Reading a nanobody interface on a ribosomal protein

The surface to be covered here is a mostly stranded face of a small protein, with a few loop residues at its edge. It is a mixed surface: acidic and basic side chains sit close to threonines, glycines and a few greasy residues. The protein is the large ribosomal subunit protein uL24 from Synechococcus sp., and the binder is a nanobody, a single antibody domain. Everything below, both the structures and the effects on binding, is computed; plausible as it may be, none of it has been measured.

Target sequence: MATASPTRTKMRIRKGDTVQVIAGKDKGKTGEVLRTLPWENRVVVQGVNLRTRHVKPAQEGESGRIVTEEASLHASNVMVYSTDKKVASRVEIVVDKDGNKKRKLKKTGELLD
Starting nanobody: QVQLQESGGGLVQPGGSLRLSCSASGSTFSIISMGWYRQALGKQRELVANISNAGKIFYIDSVKGRFTISRDNAKNMVYLQMNSLKPEDTAVYFCNARPPDPYDPGRIPLYWGQGTQVTVSS

Computed backbone of the complex, before any changes:
Amino acid sequence: MATASPTRTKMRIRKGDTVQVIAGKDKGKTGEVLRTLPWENRVVVQGVNLRTRHVKPAQEGESGRIVTEEASLHASNVMVYSTDKKVASRVEIVVDKDGNKKRKLKKTGELLD
Amino acid sequence: QVQLQESGGGLVQPGGSLRLSCSASGSTFSIISMGWYRQALGKQRELVANISNAGKIFYIDSVKGRFTISRDNAKNMVYLQMNSLKPEDTAVYFCNARPPDPYDPGRIPLYWGQGTQVTVSS
Repeated sequence: MATASPTRTKMRIRKGDTVQVIAGKDKGKTGEVLRTLPWENRVVVQGVNLRTRHVKPAQEGESGRIVTEEASLHASNVMVYSTDKKVASRVEIVVDKDGNKKRKLKKTGELLD
Repeated sequence: QVQLQESGGGLVQPGGSLRLSCSASGSTFSIISMGWYRQALGKQRELVANISNAGKIFYIDSVKGRFTISRDNAKNMVYLQMNSLKPEDTAVYFCNARPPDPYDPGRIPLYWGQGTQVTVSS
């Protein structure tokens, strides 16, 4: 019986990637990853999961403010999206001739980065 | 606070063109991105196009090839050239901007303009 792998799962989605939501109320929407939350395996995607929130004032006596922002969603609910081929794809890690790891879309063969 | 003002909406026939403009004023230093969303009657507001301060551009599939977003960073202006307009492009178009959040640098809140109506009908 194999022992648990010592390698932790690395998030293959990075800030700046275009992704498509593949599950939930925003399924089908595409957008750019604004930031990642690697410890929680979550991402914040432009235009997805928008909510309004009240921000408490920084100082006593000041008014709070209302902002619109994207709430995070679990990375399993998105896939990297090829805008040229109009398809969402899983990402695989490939090694170039210099030994550098690159991300590649499985469905299209496109290199990311 | 960032204040946004859209212009350039109107009524146009299918196949026509419109150019939307948006200016940002107020606390506009370090705006990370500007863009356009739209909201058709009875539908959720959807992202249309975005452009970063570094010039990175995103379009949704339904407008790619027909719409062009551009930005003048010095003037804090964003533009949306809309060509080959279709009835399904009918919506209120909202400019947006994302300055950094002064209280939480990891947040990039979205500020809206009041919107400009685009109507494509025969």

Residues are numbered sequentially along each chain. In the starting design, the binder's framework and CDR2 hold one side of the site. Tyr37 packs on the target's Gly47, Leu47 and Asn50 on its Gln46, Phe58 on its Thr18, Thr30 and Gly31, and Asp61 hydrogen-bonds to its Tyr81. CDR3 covers the rest, where the target offers Leu34, Val67 and Thr68 among the charged residues Arg35, Arg53, Arg65, Glu69 and Glu70. Each step below is compared with the template, the best design so far, which at first is the starting design.

Step 1 makes the edit Pro109Met in CDR3. Pro109 packs on the target's Val67. Predicted affinity falls sharply, and the template stays as it is. The model finds no reliable placement for the edited binder, so there are no new contacts to read. A likely reason is that a long, flexible methionine suits this spot less well than a compact side chain.

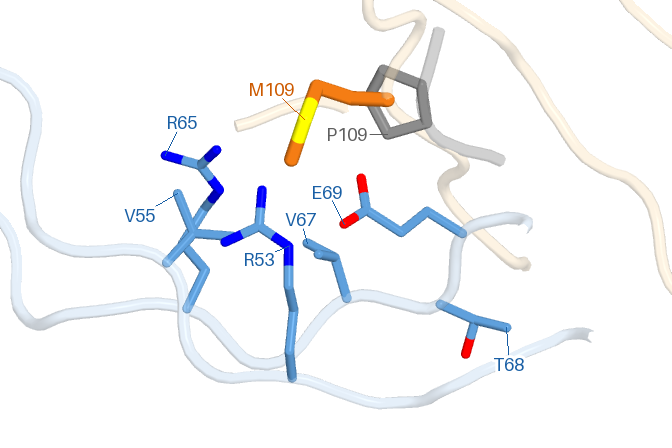
Close-up of Pro109Met, with the old side chain in gray, the new one in orange and the target's Arg53, Val55, Arg65, Val67, Thr68 and Glu69 in blue. The close-ups each come from a single predicted structure, whose polar contacts are dashed; the text counts only contacts that most of the models share.

Step 2 turns to CDR2 with Lys56Glu. The lysine hydrogen-bonds to the backbone of the target's Gly16 and packs on its Glu32. The edit comes out far behind in the prediction and is dropped. Again the pose is not dependable, but the charge offers a probable cause: glutamate puts a negative group where the target already has one, in Glu32.

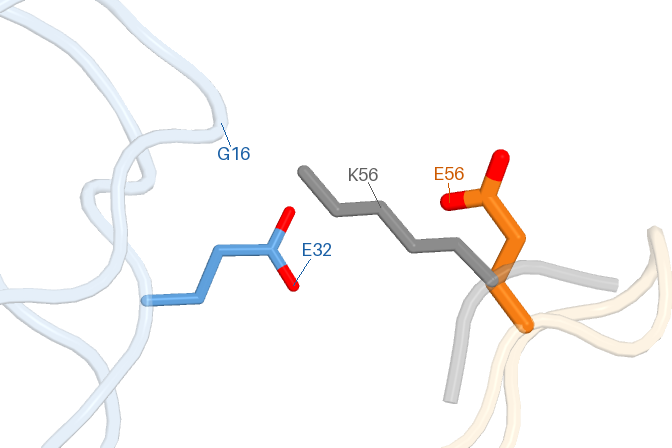
Close-up of Lys56Glu with the target's Gly16 and Glu32.

Step 3 is Leu110Phe, in CDR3. Leu110 packs on the target's Thr68 and pairs with it backbone to backbone. Predicted binding is weaker, and the template is kept. With no trustworthy pose for Phe110, the contacts are silent; the bulk of the aromatic ring may be the difficulty.

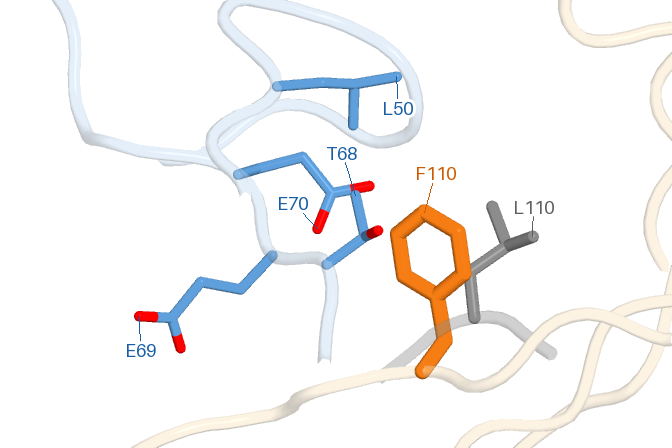
Close-up of Leu110Phe with the target's Leu50, Thr68, Glu69 and Glu70.

Step 4 changes four CDR3 residues together: Gly106Leu, Pro109Lys, Leu110Phe and Tyr111His. In the template, the backbone of Gly106 hydrogen-bonds to the target's Arg35, Pro109 packs on Val67, Leu110 holds Thr68, and Tyr111 hydrogen-bonds to Arg65. The modelled interaction gets much weaker, and none of the four is carried forward. No reliable pose results. Leu110Phe alone already costs something in step 3, though less than this, and the remaining loss cannot be shared out among the other three.

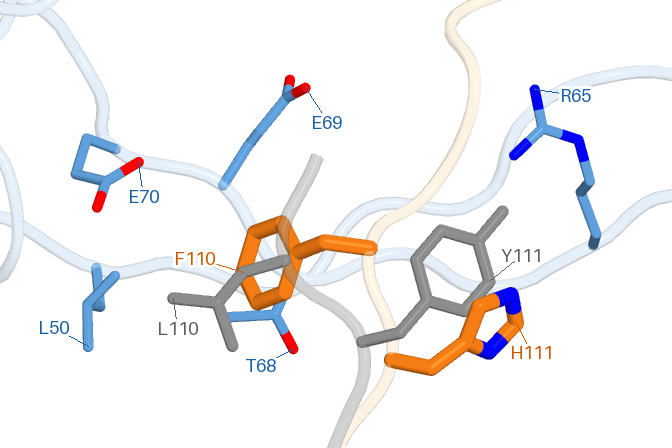
Close-up of Leu110Phe and Tyr111His, the variant laid onto the earlier design's pose, with the target's Leu50, Arg65, Thr68, Glu69 and Glu70.

Step 5 is Pro105Tyr, at a CDR3 position with no steady contact to the target. Predicted binding is essentially unchanged, so the template stays. Tyr105 finds no steady contact either. Elsewhere the model loses the binder's Lys64 contacts with the target's Thr83 and Asp84, and the Gly106 backbone bond to Arg35, yet the prediction hardly registers it. The contacts do not explain why.

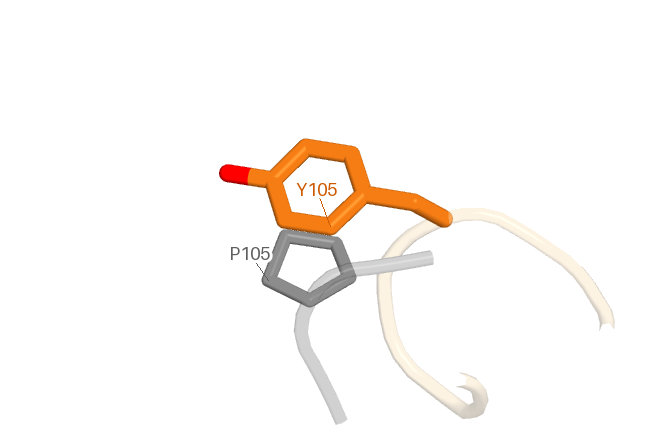
Close-up of Pro105Tyr, the old binder laid onto the new pose, with no target residue close enough to be drawn.

Step 6 makes the edit Asn50Gln in CDR2. Asn50 both hydrogen-bonds to and packs on the target's Gln46. Predicted affinity stays about level, and the edit is not kept. Gln50 still packs on Gln46 but loses the hydrogen bond. Glutamine is only slightly longer and carries the same kind of polar group, which probably makes it an easy substitute.

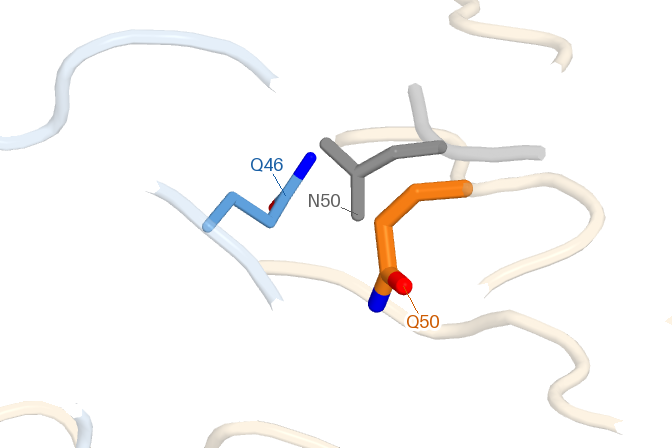
Close-up of Asn50Gln with the target's Gln46.

Step 7 returns to position 56 with Lys56Gly. The template still has the lysine there, bonded to the backbone of the target's Gly16 and resting on Glu32. Predicted binding is reduced, plainly but less than with glutamate in step 2, and the lysine stays. The pose is unreliable once more. Glycine has no side chain with which to replace either contact, which is probably enough to account for a loss.

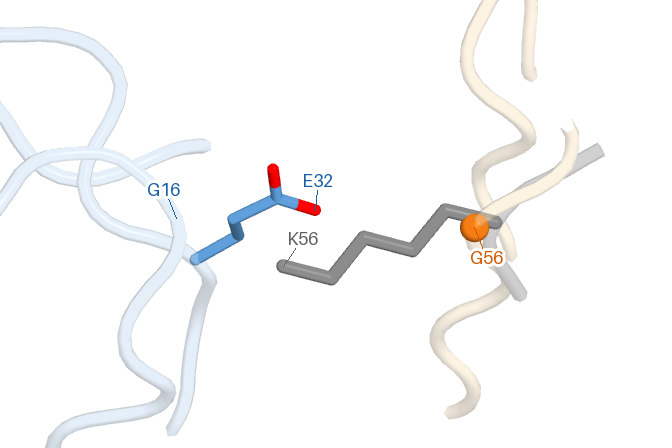
Close-up of Lys56Gly with the target's Gly16 and Glu32.

Step 8 comes back to position 109 with Pro109Val. The proline packs on the target's Val67. Predicted affinity rises, and Val109 becomes part of the template. The valine packs on Val67 as the proline did, while the Gly106 backbone bond to Arg35 disappears. The likely gain is a compact, greasy side chain well matched to a greasy partner.

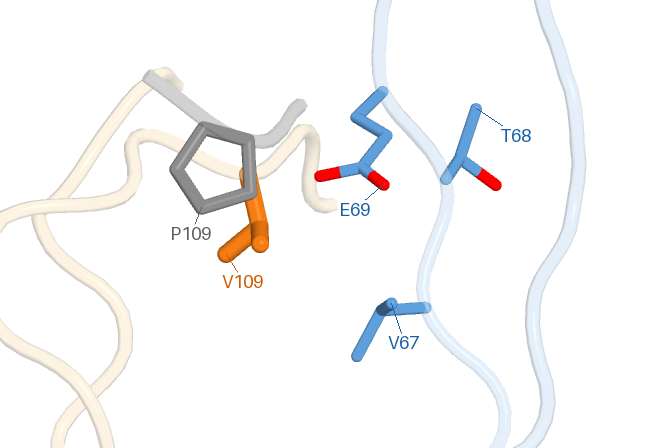
Close-up of Pro109Val with the target's Val67, Thr68 and Glu69.

Step 9 makes the edit Ile108Ser, next door in CDR3. In the current template Ile108 only grazes the target's Glu69. The edit comes out ahead in the prediction, and Ser108 joins Val109 in the template. Serine touches Glu69 just as lightly. Around it, the binder's Arg107 now packs on the target's Arg35 and no longer sits near Arg53, while Asp101 comes close to Glu69, a residue of its own charge. None of this clearly explains the gain.

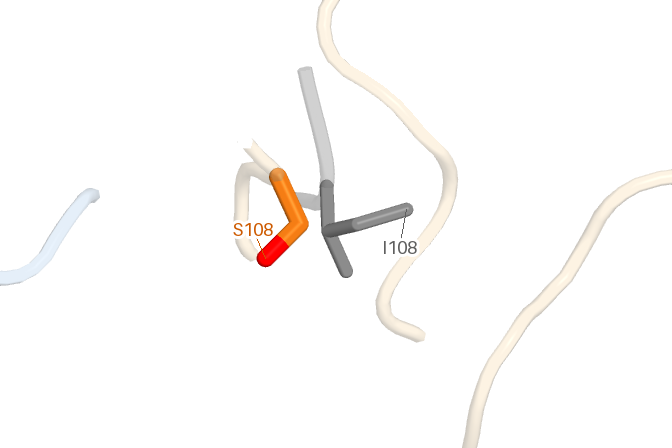
Close-up of Ile108Ser, with no target residue close enough to be drawn.

Step 10 combines four CDR3 edits: Pro100Asp, Tyr103Ser, Val109Leu and Leu110Tyr. Pro100 and Tyr103 have no steady contact in the template, Val109 packs on the target's Val67, and Leu110 packs on and pairs with Thr68. Predicted binding is far weaker, and all four are dropped. The model gives no dependable pose, and because the edits arrive together, none can be singled out for the loss.

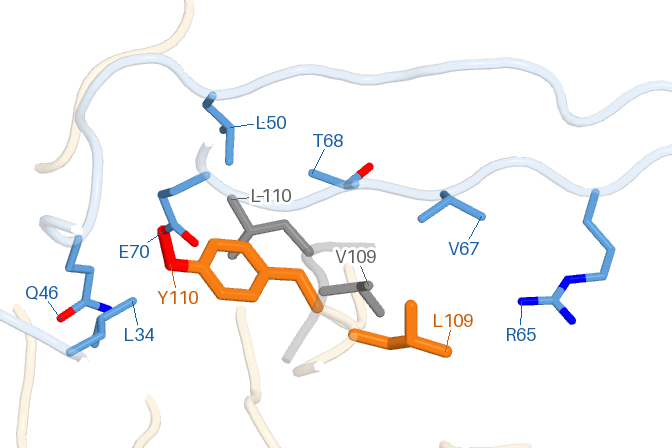
Close-up of Leu110Tyr and Val109Leu with the target's Leu34, Gln46, Leu50, Arg65, Val67, Thr68 and Glu70.

Step 11 tries Leu110Phe again, now beside Val109 and Ser108. Leu110 still packs on the target's Thr68 and keeps its backbone pairing. The modelled interaction gets weaker, as it does in step 3, and Leu110 remains. This time the pose is readable: Phe110 keeps the pairing and packs on Leu50, Thr68 and Glu70, while the binder's Gln1 loses a hydrogen bond to Arg65. More packing here does not bring a better prediction, and the contacts alone do not settle why.

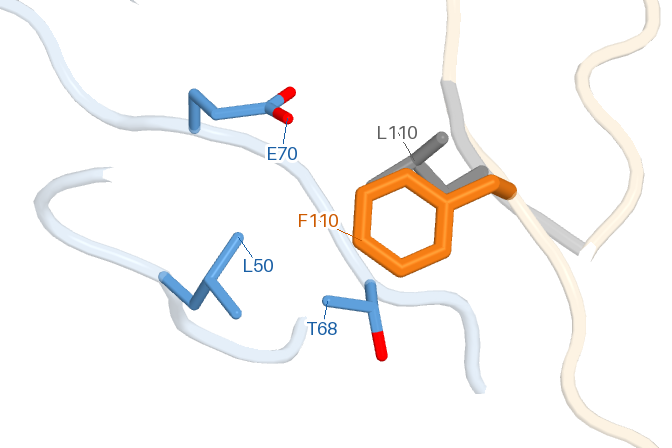
Close-up of Leu110Phe with the target's Leu50, Thr68 and Glu70.

Step 12 is Arg98Asp, in CDR3. Arg98 forms a salt bridge with the target's Glu70. Predicted affinity drops steeply, and the arginine stays. No reliable pose is found, but the likely reason is simple: the edit replaces an attraction between opposite charges with a repulsion between like ones.

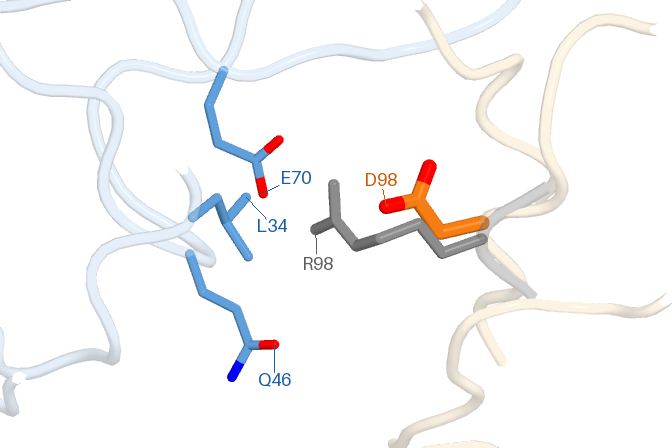
Close-up of Arg98Asp, the variant laid onto the earlier design's pose, with the target's Leu34, Gln46 and Glu70.

Step 13 makes the edit Arg107Gln. Arg107 has a salt bridge with the target's Glu69, but also packs on Arg35, whose charge it shares. Predicted binding is weaker, and the template is unchanged. Gln107 hydrogen-bonds to Arg35 and packs on it, and the binder's Tyr103 gains packing on Ala58. An uncharged glutamine cannot form the salt bridge with Glu69, and that loss probably outweighs the relief near Arg35.

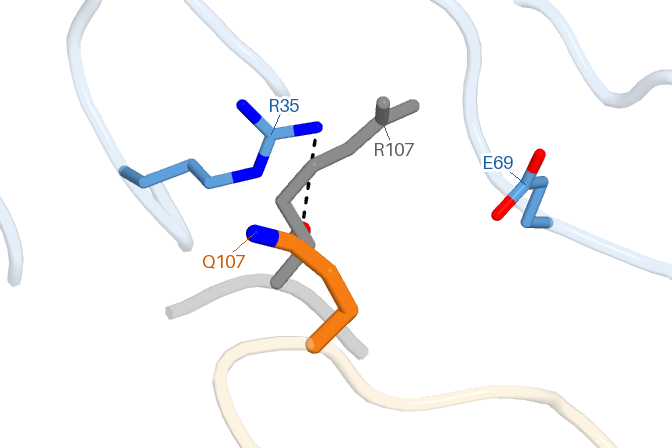
Close-up of Arg107Gln with the target's Arg35 and Glu69.

Step 14 is Asp101Glu, which keeps the charge and lengthens the side chain. Asp101 forms a salt bridge with the target's Arg53 while lying close to Glu69. The edit falls behind in the prediction, so Asp101 stays. Glu101 merely brushes Arg35, and the salt bridge is gone. New contacts from the binder's Pro102, Pro105 and Gly106 do not appear to make up for it. The extra length seems to be poorly accommodated.

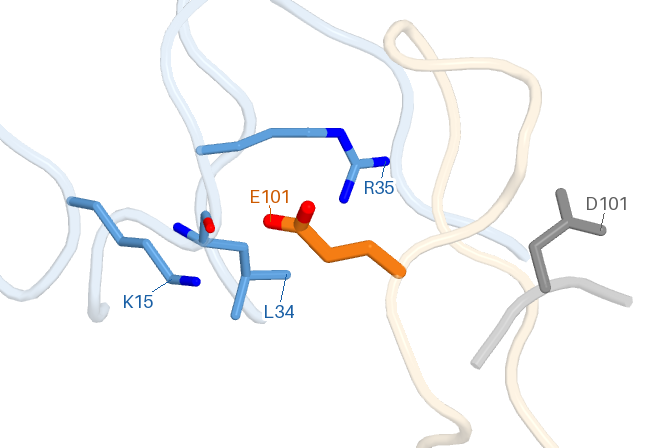
Close-up of Asp101Glu, the old binder laid onto the new pose, with the target's Lys15, Leu34 and Arg35.

Step 15 makes four edits: Ile32Lys in CDR1, and Pro99Ala, Ser108Ile and Val109Ile in CDR3. Ile32 and Pro99 have no steady contact, Ser108 grazes the target's Glu69, and Val109 packs on Val67. Predicted binding is improved, and all four enter the template, which restores the original isoleucine at 108. Ile109 still packs on Val67, and the other three gain no steady contact of note. Nearby, the binder's Arg98 now also packs on Leu34, Tyr103 packs on Arg65, and Asp101 shifts its salt bridge from Arg53 to Arg65. The gain belongs to the group; no single edit can claim it.

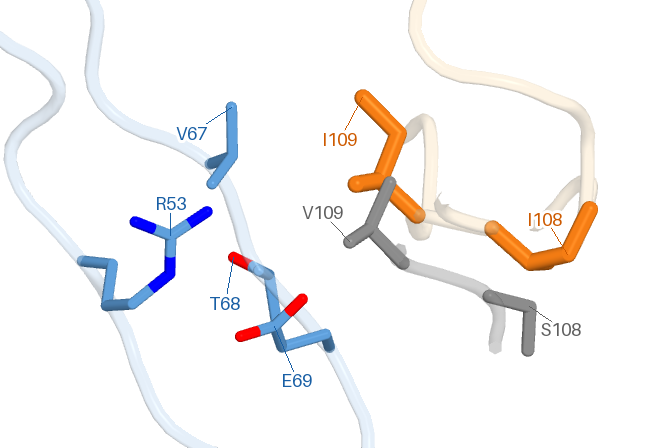
Close-up of Val109Ile and Ser108Ile with the target's Arg53, Val67, Thr68 and Glu69.

Step 16 is Ile108Val. Ile108 again does no more than graze the target's Glu69. Predicted affinity is about the same, and the template keeps its isoleucine. Val108 touches Glu69 just as faintly, though the binder's Trp112 gains packing on Thr68. A slightly smaller greasy side chain probably matters little where there is so little contact.

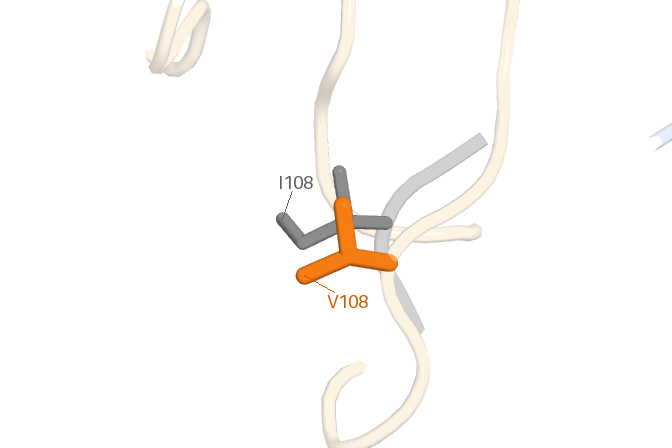
Close-up of Ile108Val, with no target residue close enough to be drawn.

The overall best is therefore the template formed in step 15. It differs from the starting design by Ile32Lys, Pro99Ala and Pro109Ile, and its predicted binding is far stronger.

Final nanobody: QVQLQESGGGLVQPGGSLRLSCSASGSTFSIKSMGWYRQALGKQRELVANISNAGKIFYIDSVKGRFTISRDNAKNMVYLQMNSLKPEDTAVYFCNARAPDPYDPGRIILYWGQGTQVTVSS

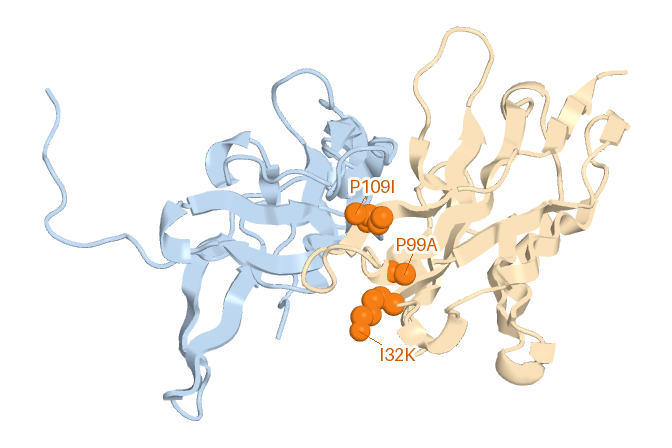
The whole final complex, with the target in pale blue, the binder in pale orange and the side chains that differ from the start as orange spheres.

What does this target want from a binder? The predictions favor matching its charges first. Position 56 calls for a lysine, near the target's Glu32 and the backbone of Gly16; both glycine and glutamate cost predicted affinity, glutamate more. Position 98 favors arginine opposite Glu70, and an acid there is best avoided. Position 107 favors arginine for Glu69, even with target arginines close by. Position 101 favors aspartate, which can pair with Arg53 or Arg65; the longer glutamate does less well.

Between these charges, position 109 wants a compact, greasy side chain against Val67. Valine is predicted to beat proline on its own, and isoleucine is part of a group that does better still. Methionine does badly alone, while lysine and leucine appear only in groups that fail, so their own effects stay uncertain. Position 110 favors leucine beside Thr68: phenylalanine is predicted to be worse in two different templates, and tyrosine is seen only within a losing group.

Other positions are more forgiving. Asparagine and glutamine are predicted to serve equally well at 50, and tyrosine changes little at 105. At 108, serine, isoleucine and valine all appear in good designs, so that position seems to depend on its surroundings. Framework contacts such as Asp61 with the target's Tyr81 persist in the final model but are never tested by an edit, so their importance remains an assumption.